A lysine on one of the target's helices stands out at this site: the starting nanobody reaches it by salt bridge, hydrogen bonding and packing, all from CDR3. The target is a Ner winged helix-turn-helix DNA-binding domain-containing protein from Pseudomonadota.

Target sequence: MKNTREDWHPADIIAAIRKKGSTLTALSRDSGLGASTLSNTLSRRWPKGELIIATMIGVPAWEIWPSRYYNANGELVVPKLRPPKAEA

Starting nanobody: EVQLLESGGGEVQPGGSLRLSCAASGFTVKDFLMSWYRQAPGKQREWVSTIFPSGSLHYAESVKGRFTISRDNAKNTLYLQMSSLRAEDTAVYYCAAANFGRDDGYPWDYWGQGTLVTVKP

Numbering runs sequentially along each chain, without an antibody scheme. The lysine is target Lys48, and CDR3 also covers target Leu51 and the loop from Pro79 to Arg82. CDR2 lies against the helices bearing target Asp30 and Thr55. All structures and effects here are computed predictions, with no experimental confirmation.

The first mutant changes arginine 102 to leucine in CDR3. The arginine makes a backbone hydrogen bond to target Lys48 and sits near the like charge of Arg82. Predicted affinity is about the same, so the starting nanobody remains the working design. Leucine keeps the bond, and any relief of repulsion may be offset by binder Pro107 losing contact with target Leu51.

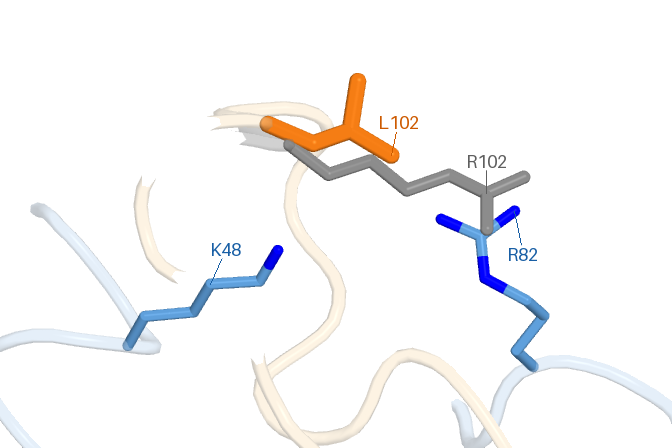
Arginine 102 (gray) to leucine (orange), with target Lys48 and Arg82 (blue). The close-ups each come from a single predicted structure, whose polar contacts are dashed; the text goes by what most predictions agree on, which may be fewer bonds.

Also in CDR3, proline 107 to serine replaces a ring that rests on target Leu51 and Pro79. The mutation is computed to be unfavorable. No reliable pose emerges, so the cause is uncertain, but proline may supply both nonpolar contact and loop stiffness.

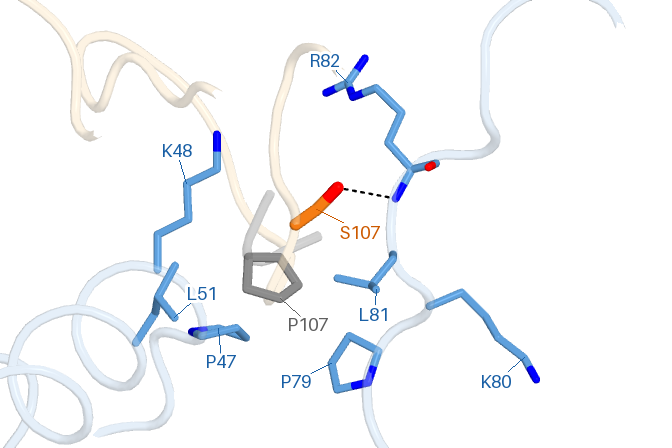
Proline 107 to serine, with target residues including Leu51 and Pro79.

Aspartate 109 to lysine reverses a CDR3 charge that forms salt bridges with target Lys48 and Arg82. Predicted affinity decreases. The mutant cannot be placed with confidence, though a lysine facing these positive side chains would plausibly be repelled.

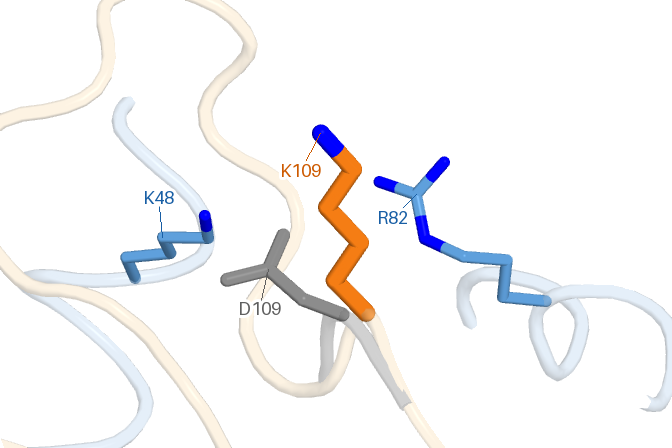
Aspartate 109 to lysine, laid onto the earlier design's pose, with target Lys48 and Arg82.

In CDR2, histidine 58 to arginine alters a residue lying against target Thr55 and Met56. This is predicted to improve binding, and the mutant becomes the working design. Arginine stays against Met56 and hydrogen bonds to its backbone. That bond probably outweighs the nearby positive charge of target Lys20 and a lost contact between binder Phe52 and target Ile52.

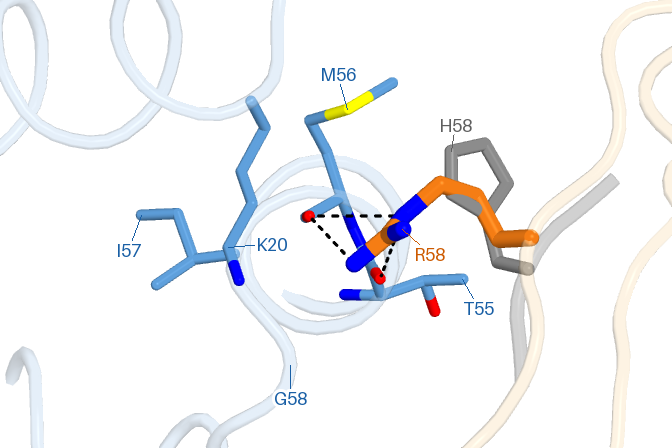
Histidine 58 to arginine, with target Lys20, Thr55 and Met56.

Arginine 58 to glycine then removes the side chain that engages target Met56. The change is predicted to impair binding, so arginine stays. Glycine makes no lasting target contact, which supports the idea that this position contributes through its side chain's reach.

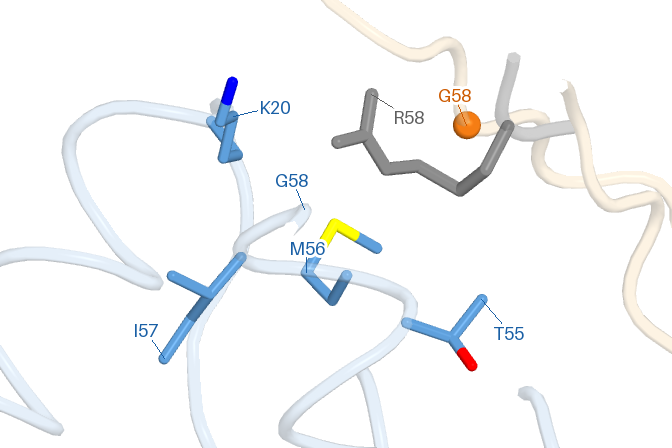
Arginine 58 to glycine, with target Lys20, Thr55 and Met56.

Tyrosine 106 to aspartate exchanges a CDR3 ring that lies along target Lys80, Leu81 and Arg82. The computed effect is neutral, and tyrosine is retained. The new aspartate pairs with Arg82 while binder Asp104 loses its bridge to that residue, so one salt bridge seems merely to replace another.

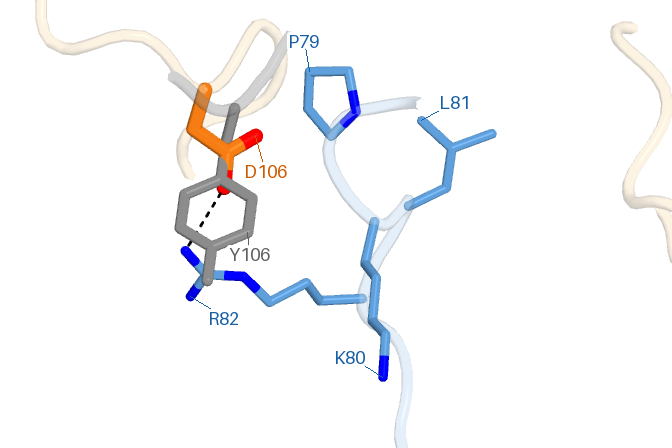
Tyrosine 106 to aspartate, with the target loop from Pro79 to Arg82.

Asparagine 99 to aspartate adds a charge at a CDR3 position with a backbone hydrogen bond to target Lys48. Predicted affinity hardly moves, and the mutation is set aside. The bond persists and binder Tyr106 gains its own backbone bond to Lys48, but the aspartate forms no salt bridge, perhaps explaining why its charge adds little.

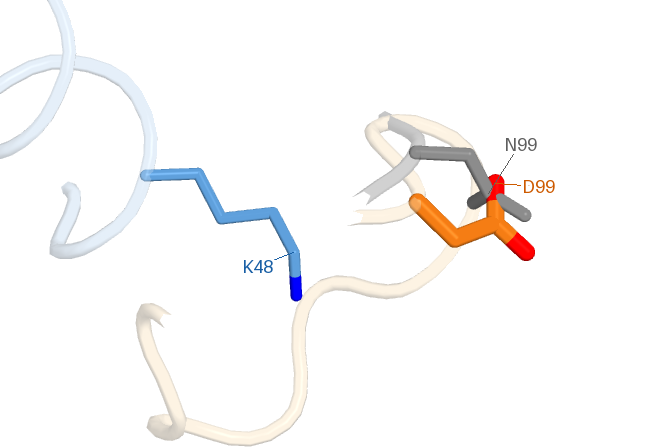
Asparagine 99 to aspartate, with target Lys48.

Serine 54 to lysine concerns a CDR2 residue that touches target Asp30 and holds it through both a backbone-to-backbone and a side-chain hydrogen bond. Predicted binding is essentially unchanged, and serine stays. Lysine keeps the backbone bond and the packing, and its attraction to the aspartate may make up for the missing hydroxyl.

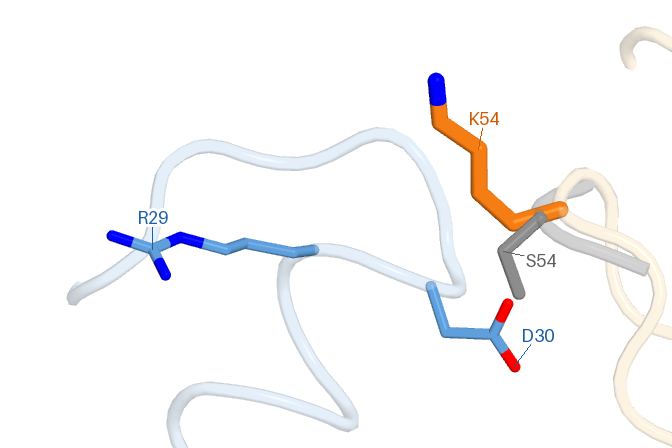
Serine 54 to lysine, with target Arg29 and Asp30.

Nearby in CDR2, serine 56 to leucine replaces another hydrogen-bond partner of target Asp30. Predicted affinity increases, and Leu56 joins the working design. Leucine lies against Asp30, and binder Arg58 gains contact with target Thr55. The added packing is probably worth more than a hydrogen bond that water could also provide.

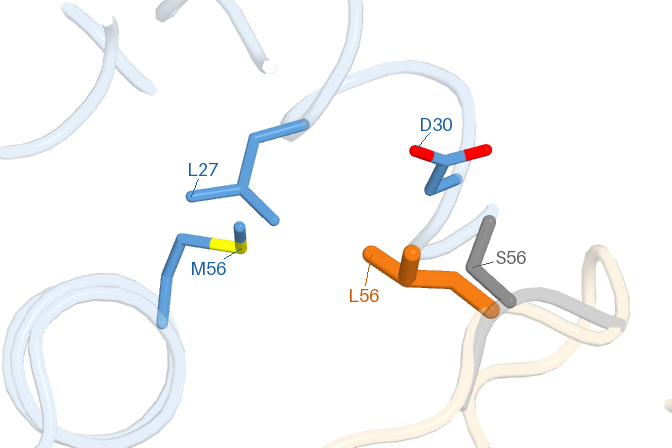
Serine 56 to leucine, with target Leu27, Asp30 and Met56.

Aspartate 103 to tyrosine changes a CDR3 residue that leans on target Trp46. The mutant is computed to be about equal to the working design and is not kept. Tyrosine touches the same tryptophan, suggesting that this contact is not selective about side-chain chemistry.

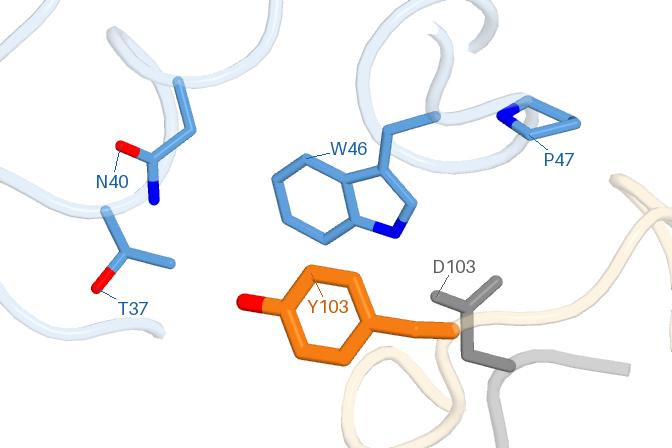
Aspartate 103 to tyrosine, with target Thr37, Asn40, Trp46 and Pro47.

Serine 54 to arginine returns to the CDR2 hydrogen bonds with target Asp30. Predicted affinity holds level, and serine is kept. Like lysine, arginine preserves the backbone bond and packing without the side-chain bond, possibly compensating through charge. Binder Arg58 loses its contact with target Thr55.

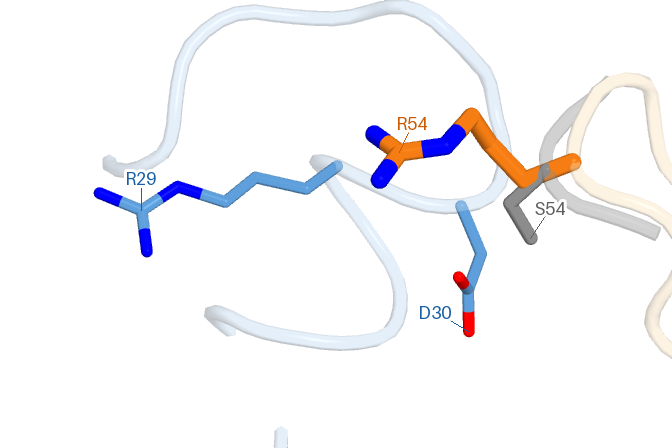
Serine 54 to arginine, with target Arg29 and Asp30.

Phenylalanine 52 to asparagine swaps out a CDR2 ring that spans target Leu27, Asp30, Ser31 and Thr55. The mutation is computed to be strongly unfavorable. There is no trustworthy pose to inspect, but a small polar amide is unlikely to fill the space that the ring occupies against these helices.

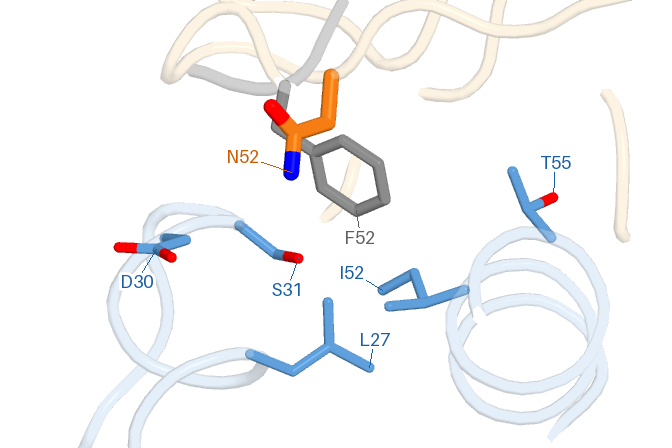
Phenylalanine 52 to asparagine, with target Leu27, Asp30, Ser31, Ile52 and Thr55.

Serine 54 to tyrosine puts an aromatic ring where the small hydroxyl bonds to target Asp30. Predicted affinity decreases sharply. Tyrosine retains the backbone bond and touches target Arg29 and Asp30, while binder Leu33 in CDR1 loses target Leu51. A rigid ring may disturb how the nanobody sits, though these contacts do not explain so large a loss.

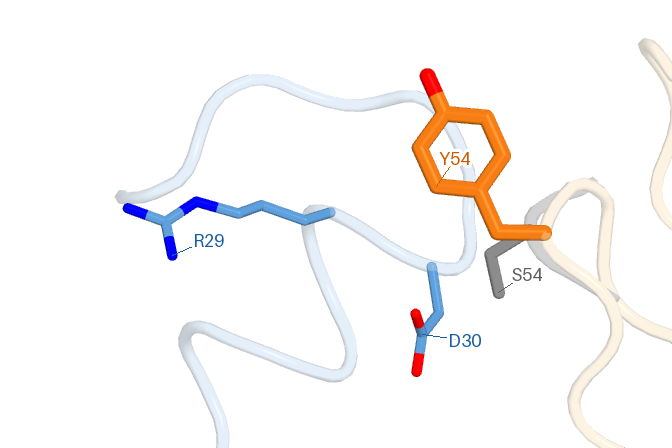
Serine 54 to tyrosine, with target Arg29 and Asp30.

Serine 54 to asparagine offers target Asp30 an amide in place of that hydroxyl. This is predicted to impair binding. Asparagine still touches and hydrogen bonds to Asp30, but the backbone-to-backbone bond disappears. Binder Phe52 loses target Asp30 and Ser31, and binder Leu56 loses Asp30 too. CDR2 appears to be displaced, despite a new contact between the binder's framework Trp47 and target Gly58.

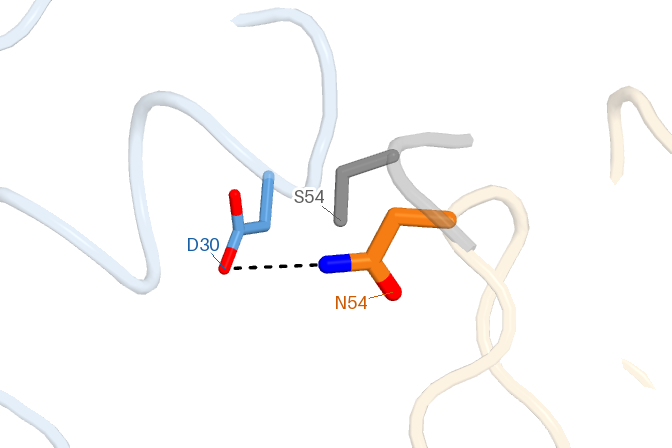
Serine 54 to asparagine, with target Asp30.

Arginine 102 to tyrosine revisits the CDR3 residue bonded to target Lys48 and close to Arg82. The computed effect is negligible, so arginine remains. The backbone bond survives, as it does with leucine, while binder Tyr106 slips off target Leu81. Side-chain identity seems to matter little here.

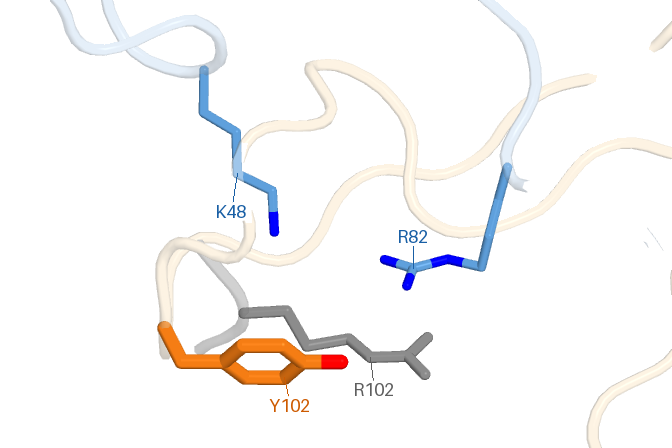
Arginine 102 to tyrosine, with target Lys48 and Arg82.

Asparagine 99 to aspartate recurs, now with binder Leu56 present, at the position whose backbone bonds to target Lys48. Predicted affinity is again similar, and asparagine stays. The bond holds, still without a salt bridge to reward the charge, and binder Phe100 loses contact with target Ser31.

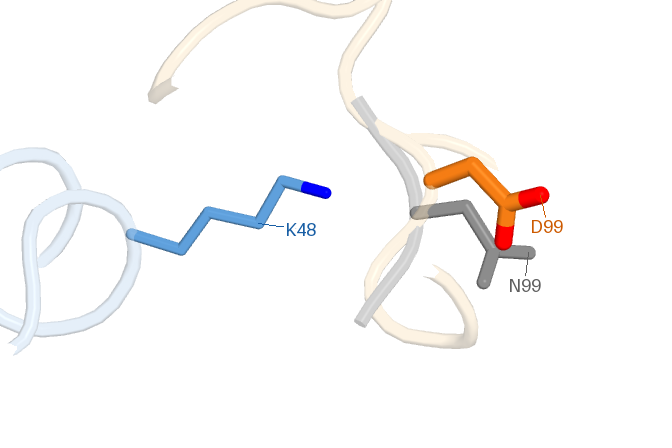
Asparagine 99 to aspartate, shown with target Lys48.

Aspartate 109 to tyrosine puts an uncharged ring in place of the CDR3 salt bridges to target Lys48 and Arg82. The mutation is computed to be roughly neutral and is not carried forward. The pose shifts, and tyrosine settles against target Leu51 and Leu81. This packing may offset both the missing bridges and the lost contacts of binder Leu33, Arg58 and Phe100 with target Leu51, Thr55 and Ser31, respectively.

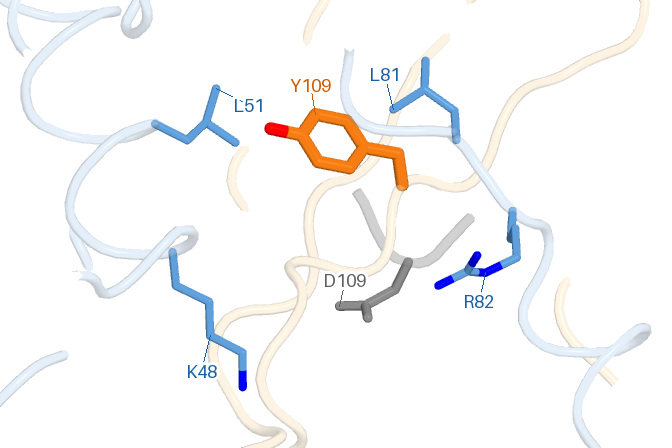
Aspartate 109 to tyrosine, with target Lys48, Leu51, Leu81 and Arg82.

Phenylalanine 100 to leucine shrinks a CDR3 side chain that sits among target Ser31, Leu33, Lys48 and Ile52. The change is computed to be favorable and enters the working design. Leucine keeps all these contacts except Leu33. Target Lys48 gains a salt bridge from binder Asp104 and a backbone bond from binder Tyr106, losing the one from Asn99, while binder Phe52 loses target Ser31. The smaller side chain may let CDR3 settle better around the lysine.

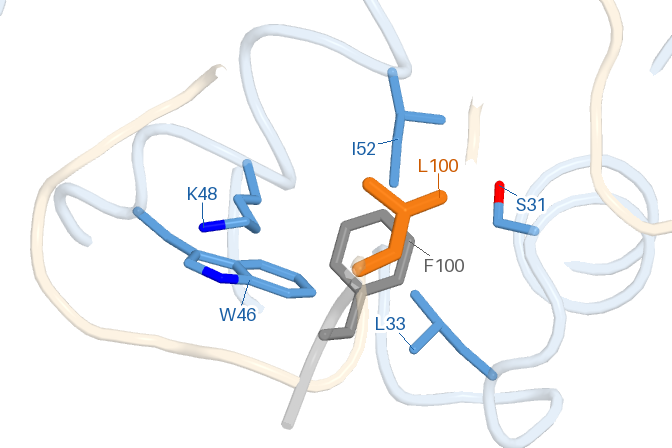
Phenylalanine 100 to leucine, with target Ser31, Leu33, Trp46, Lys48 and Ile52.

The best design of the series combines histidine 58 to arginine, serine 56 to leucine and phenylalanine 100 to leucine. Its predicted binding is far better than that of the start, and its interface is modelled with moderate confidence.

Final sequence: EVQLLESGGGEVQPGGSLRLSCAASGFTVKDFLMSWYRQAPGKQREWVSTIFPSGLLRYAESVKGRFTISRDNAKNTLYLQMSSLRAEDTAVYYCAAANLGRDDGYPWDYWGQGTLVTVKP

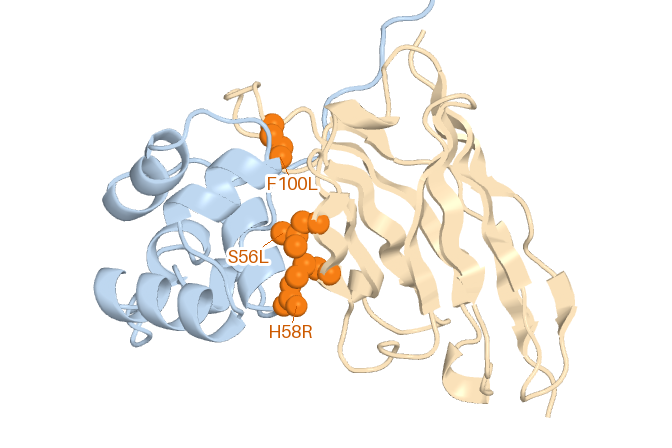
The final complex, with the target pale blue, the binder pale orange and the side chains that differ from the start as orange spheres.

Against this target's helices, the predictions favor a CDR2 with an aromatic ring at 52, a leucine at 56 beside target Asp30, and an arginine at 58 that reaches the backbone of target Thr55 and Met56. Binder position 54 suits serine and tolerates flexible, positive lysine or arginine, but disfavors asparagine and especially tyrosine.

In CDR3 they favor leucine over phenylalanine at 100 and proline over serine at 107. Binder Asp104 and Asp109 pair with target Lys48 and Arg82, although tyrosine can stand in at 109 in a shifted pose. Extra acids at 99 or 106 and the replacements tried at 102 and 103 bring no predicted gain. Elsewhere, the predictions argue against a small polar residue at 52, a missing side chain at 58 and a positive charge at 109.